The target is the mannitol-specific phosphotransferase enzyme IIA component from Bacillota.

Target sequence: MSKVFDEDSILLNESFNDKTAAIRKAGKMLYDRGCVETEYIDAMIERDEKVSVYIGNGVAIPHGVAGSEQYIKASGVSLIQVPDGVDFGEDRKAYIIIGIAGVNDEHLDILAKLAVTCSDMENVEKLRTARSKQEVISILSDV

Starting minibinder: SEAPRIFYELAEMIEKGEELDDFELFVIVFLMIAMVKQGMLSEDILEKMEKVVKFLKKYASEEPKSRDEKRLKRILKELVAEYEKELKEALQ

A model of the two together, with the target as the first chain:
Amino acid sequence: MSKVFDEDSILLNESFNDKTAAIRKAGKMLYDRGCVETEYIDAMIERDEKVSVYIGNGVAIPHGVAGSEQYIKASGVSLIQVPDGVDFGEDRKAYIIIGIAGVNDEHLDILAKLAVTCSDMENVEKLRTARSKQEVISILSDV
Amino acid sequence: SEAPRIFYELAEMIEKGEELDDFELFVIVFLMIAMVKQGMLSEDILEKMEKVVKFLKKYASEEPKSRDEKRLKRILKELVAEYEKELKEALQ
Repeated sequence: MSKVFDEDSILLNESFNDKTAAIRKAGKMLYDRGCVETEYIDAMIERDEKVSVYIGNGVAIPHGVAGSEQYIKASGVSLIQVPDGVDFGEDRKAYIIIGIAGVNDEHLDILAKLAVTCSDMENVEKLRTARSKQEVISILSDV
Repeated sequence: SEAPRIFYELAEMIEKGEELDDFELFVIVFLMIAMVKQGMLSEDILEKMEKVVKFLKKYASEEPKSRDEKRLKRILKELVAEYEKELKEALQ
């Protein structure tokens, strides 16, 4: 994996009352790793309010609105496994929440790998049911 | 699911000449691959996918304006190739 994504980027077996809580947690993980200022987390919520960050196949990719790059200190990725799903409205449930903060091109390789992996529902199911962070990394490496 | 709706919205932006950011470019290719894997291959969808692929190939072939754009174009070429492989298999 890249240096912006490792085992410390992964949180397993979480549940959330609503999508805002899930987005905040994805951003909090980026903040705790020194990747973003707190204003970026608010920008992630604002972005979802404008156009949903749910992209299909049980996957949501929270990221900040245009102009929020000023609050990014370093590229970072967070991945949260939510086995029971979190509701994004209109019968859309996200089982995998992927927080993205990118500067320059450092996040593009992992985003591409996530896109290819998650385009296949079998791989999303493997991620949803993975029992270790190493298993998550293995699934993403096999793509 | 939401996949066809989001795909149509992004494809319409391309047809209108609106710029897509790197996230939106990722999402449209992700959706095309996912829709092929789910068998969403109506004539209308296939026609729009062809237009999107032409746009992405043209974008990827143009001279990049920065190092970030150069890497994005290379990654998009790889994703489009993955889409074409999946489509070919689905049409067999």

All structures and outcomes here are computed rather than measured, so read every effect on binding as a prediction.

## Mutant 1: F30V

F30, on the binder's helix 2, rests against target I55, G56, N57, A115, C118 and S119. Swapping it for valine is predicted to be damaging. No reliable bound arrangement emerges, probably because valine is too short to span this patch.

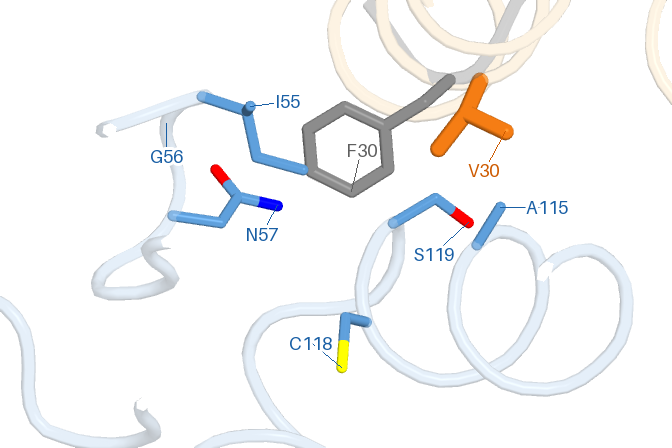
F30V overlaid on the earlier pose, with the old side chain gray, the new one orange and target residues, including I55 and A115, blue. In every panel, a dashed line is a polar contact in that particular model; a bond that most other predictions lack is treated as absent in the text.

## Mutant 2: L72W/I75E

On binder helix 4, L72 grazes target L108 and I75 packs against it. Predicted binding is reduced, and the binder's placement becomes uncertain. A bulky ring or a charge beside that leucine could be responsible.

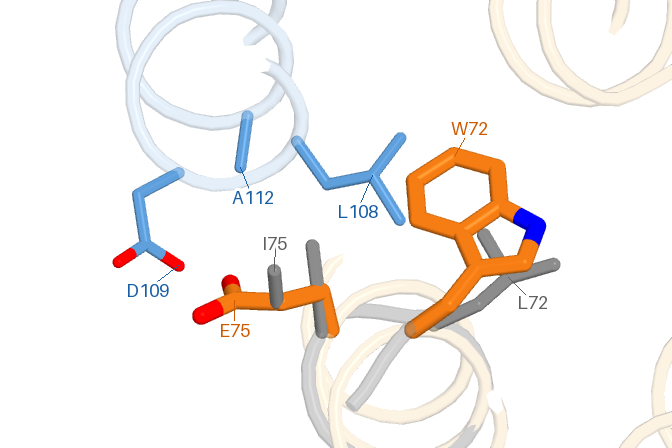
L72W/I75E beside target L108, D109 and A112.

## Mutant 3: K37H

Binder K37, on helix 2, forms a salt bridge with target D120. Histidine is predicted to be tolerated, without a gain, so lysine stays. H37 contacts target S119 instead, suggesting that another polar contact can stand in for the bridge.

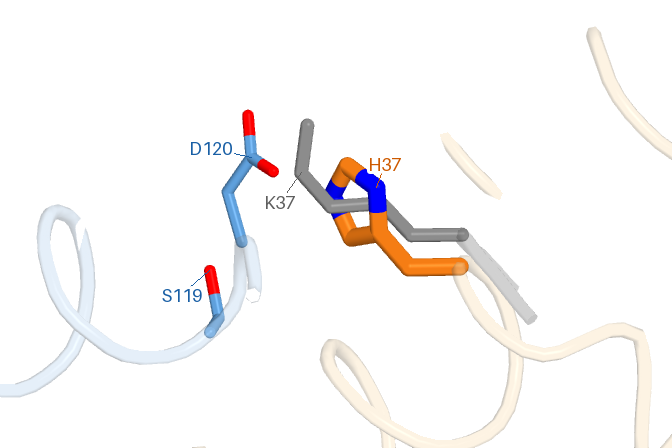
K37H with target S119 and D120.

## Mutant 4: I33Q/R67L

I33 on helix 2 leans on target S119, while R67 on helix 4 only brushes target N104 and D105. The pair scores below the starting design. With no dependable model of the complex, the cause remains unclear.

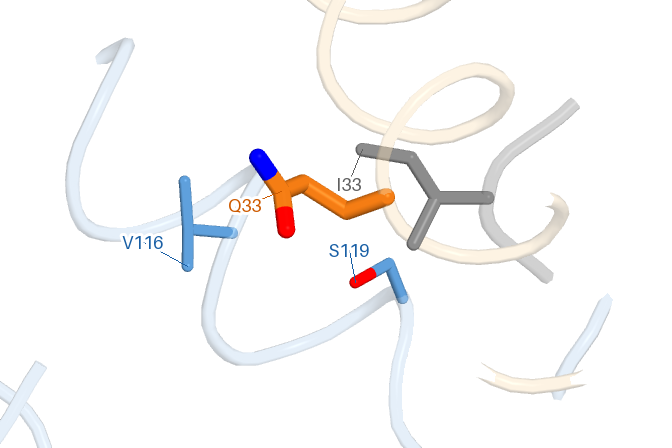
I33Q near target V116 and S119.

## Mutant 5: K37L

Leucine now replaces the lysine paired with target D120. Predicted binding is reduced, with no trustworthy docked structure. Since histidine is tolerated, the likely problem is lost polarity more than the lost salt bridge itself.

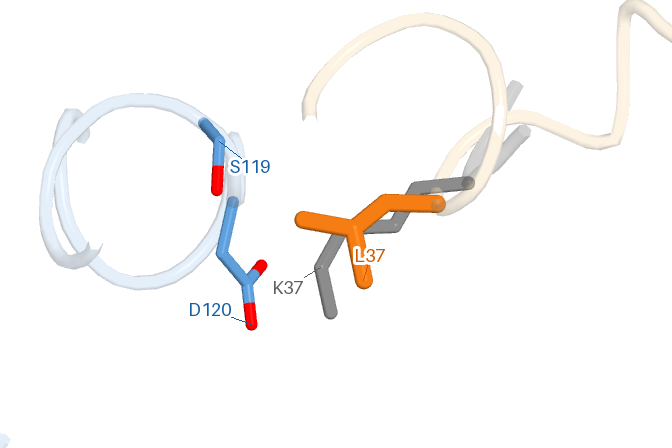
K37L overlaid on the earlier pose, beside target S119 and D120.

## Mutant 6: F26I

F26, on helix 2, lies against L111 and A112 of a target helix. The modelled interface improves, and the swap is kept. I26 retains the L111 contact, while binder I75 gains target D109 and binder L79 reaches A112. The smaller hydrophobic side chain may let helix 4 settle closer.

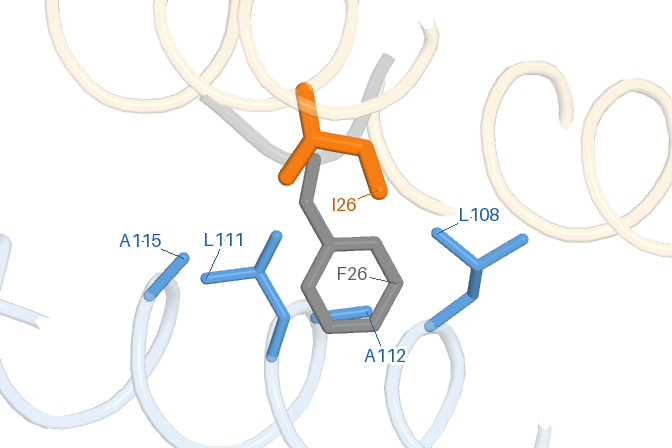
F26I among target L108, L111, A112 and A115.

## Mutant 7: F30W/R74Y

F30 spans the patch from target I55 to S119, and R74 on helix 4 pairs with target D109. This mutant scores below the best design so far. W30 loses target G56 and N57, and Y74 makes no stable contact. An oversized ring, the missing salt bridge or both may explain it.

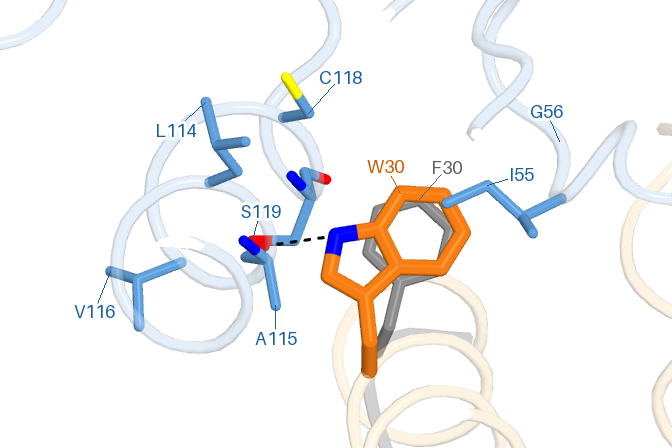
F30W with target residues including I55, A115, C118 and S119.

## Mutant 8: D68R/I75V

On helix 4, D68 sits against the likewise negative target D105, and I75 touches target L108 and D109. Predicted binding is greatly improved, and both swaps carry forward. R68 still contacts D105, while V75 meets target D109 and A112. Relief of charge repulsion is a plausible reason, though the smaller valine may also contribute.

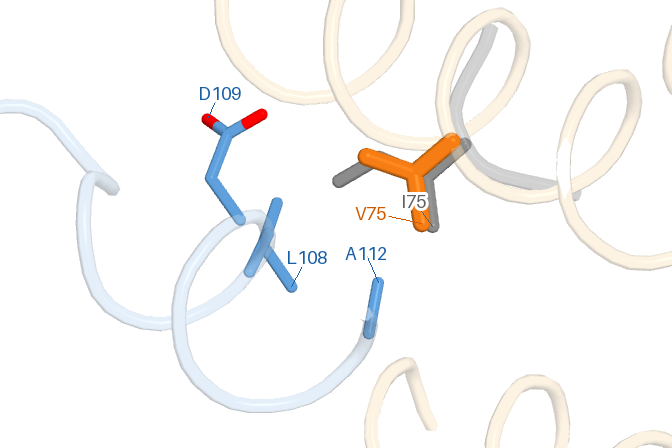
I75V facing target L108, D109 and A112.

## Mutant 9: I6R

I6, on binder helix 1, packs against target Y54. Arginine is predicted to be advantageous and joins the best design so far. R6 merely skims target V51, so the contacts do not explain the gain.

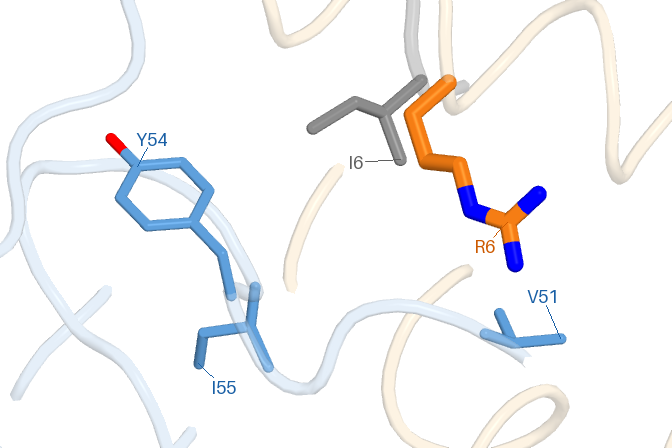
I6R near target V51, Y54 and I55.

## Mutant 10: F23I/F30N

On helix 2, F23 covers target I55, H63 and L111, and F30 fills the neighbouring patch. The modelled interface deteriorates sharply. Neither new side chain reaches I55, and N30 keeps only target A115 while adding a hydrogen bond to the target's V116 backbone. That bond probably cannot repay the lost aromatic packing.

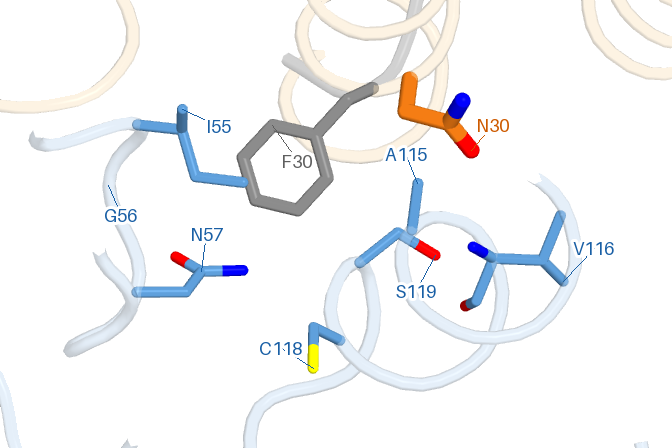
F30N with target residues including I55, A115 and V116.

## Mutant 11: Q38R/K70R

Q38 on helix 2 hydrogen-bonds to target N57, whereas K70 on helix 4 has no consistent partner. Predicted binding is essentially unchanged, and neither swap is kept. R38 preserves the bond and R70 stays unengaged, which likely accounts for the tie.

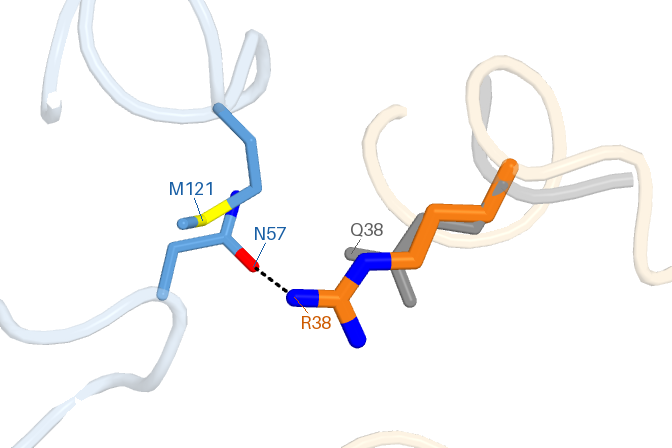
Q38R beside target N57 and M121.

## Mutant 12: F23V/R74I

F23 touches target I55, H63 and L111, and R74 bridges to target D109. Together the swaps are predicted to be damaging. V23 trades I55 for target I61, and I74 has no lasting contact. Both mutants that replace R74 fare worse, hinting that its charge matters, but each also alters a phenylalanine.

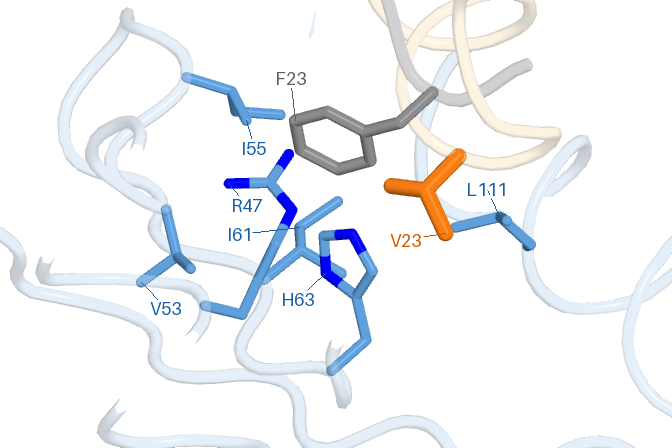
F23V among target residues including I55, I61, H63 and L111.

## Mutant 13: R68Q/V75I

R68 lies against target D105, and V75 against target D109 and A112. The mutant scores below the best design so far. Q68 still touches D105, I75 shifts from A112 to target L108, and binder L72 loses L108. Since glutamine is uncharged, removing the acid at 68 may not be the whole benefit of mutant 8: positive charge, the smaller valine or both seem to help.

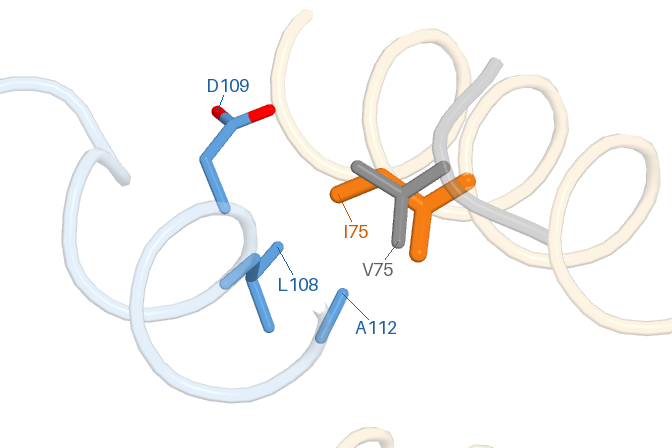
V75I facing target L108, D109 and A112.

## Mutant 14: A3V/V27Q

A3 on helix 1 has no regular target contact, and V27 on helix 2 rests on target I55. Predicted binding is improved, so both swaps are kept. Q27 still packs there and adds hydrogen bonds to the backbone of target Y54 and I55, while V3 just grazes target N57. The new bonds are the likelier cause, though the swaps are not separated and binder R5 also gains a hold on target E90.

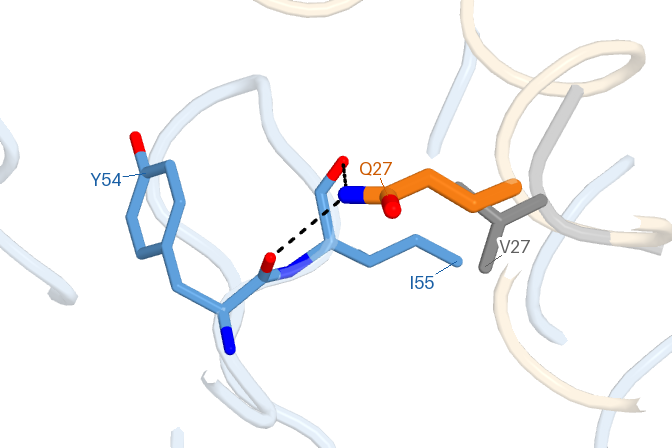
V27Q against target Y54 and I55.

## Mutant 15: I33M/E82I

I33 contacts target S119, and E82 on helix 4 contacts target V116. The pair is predicted to be tolerated, but is not carried forward. M33 reaches both residues, I82 hardly meets V116, and binder K37 exchanges its salt bridge for a hydrogen bond to S119. Gains and losses may cancel.

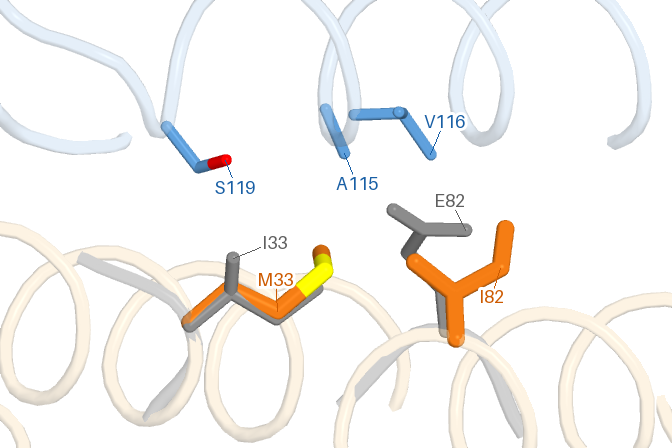
I33M/E82I around target A115, V116 and S119.

## Mutant 16: F30M/A34T

F30 occupies its broad patch, and A34, a turn further along, touches target S119. This mutant scores about level with the best design so far, which stays. M30 keeps target I55, G56, A115 and S119, while T34 hydrogen-bonds to target N57 and the S119 backbone. Flexible, hydrophobic methionine seems to do much of the ring's job, perhaps with help from threonine.

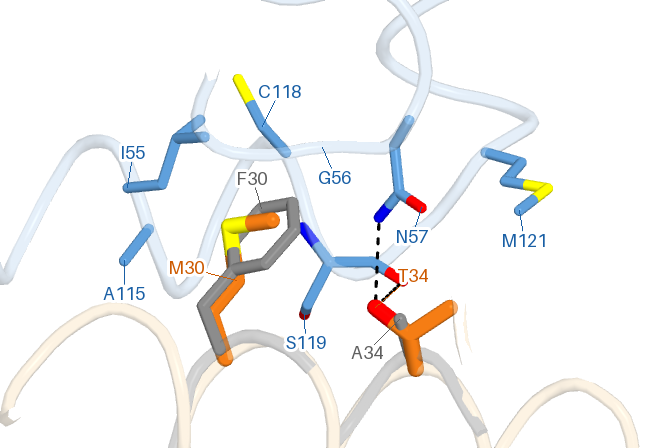
F30M/A34T with target residues including I55, N57, A115 and S119.

## Mutant 17: Q27Y/K37H

Q27 bonds to the backbone of target Y54 and I55, and K37 pairs with target D120. The modelled interface deteriorates. Y27 keeps only the I55 bond, H37 touches target S119 and D120 without a salt bridge, and binder E2 loses its hydrogen bonds to target Y54 and N57. K37H alone is tolerated in the starting design, so tyrosine is the likelier culprit.

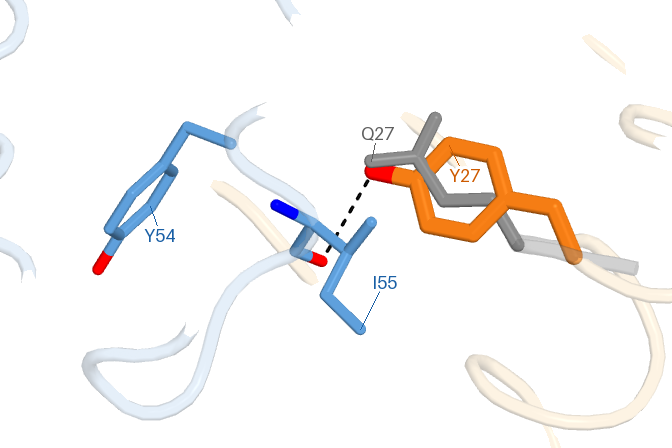
Q27Y against target Y54 and I55.

## What the target wants

The best design overall is mutant 14, which carries A3V/I6R/F26I/V27Q/D68R/I75V and scores far above the start.

Final sequence: SEVPRRFYELAEMIEKGEELDDFELIQIVFLMIAMVKQGMLSEDILEKMEKVVKFLKKYASEEPKSRREKRLKRVLKELVAEYEKELKEALQ

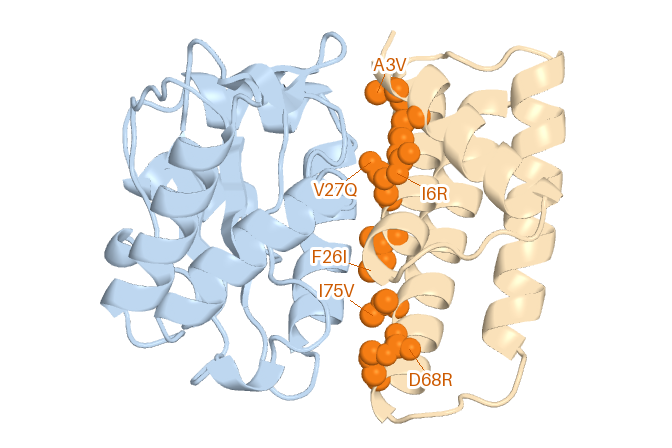
The final complex, with the target pale blue, the binder pale orange and side chains that differ from the start as orange spheres.

The predictions favor a hydrophobic centre on binder helix 2: phenylalanines at 23 and 30, both reaching target I55, and a smaller isoleucine at 26 against target L111. Polar residues suit its edges, with glutamine at 27 for the target's Y54 and I55 backbone, a hydrogen-bonding side chain at 38 for target N57, and lysine or histidine at 37. On helix 1, arginine is preferred to isoleucine at 6, for unclear reasons.

On helix 4, they favor arginines at 68, 71 and 74 facing the acidic target D105 and D109, with a compact valine at 75. Much of that rests on paired swaps, and R71 on contacts alone.

Avoid valine at binder position 30 and leucine at 37. The paired swaps also argue, less firmly, against tryptophan or asparagine at 30, smaller side chains at 23, tyrosine at 27, acids at 68 or 75, and losing the charge at 74.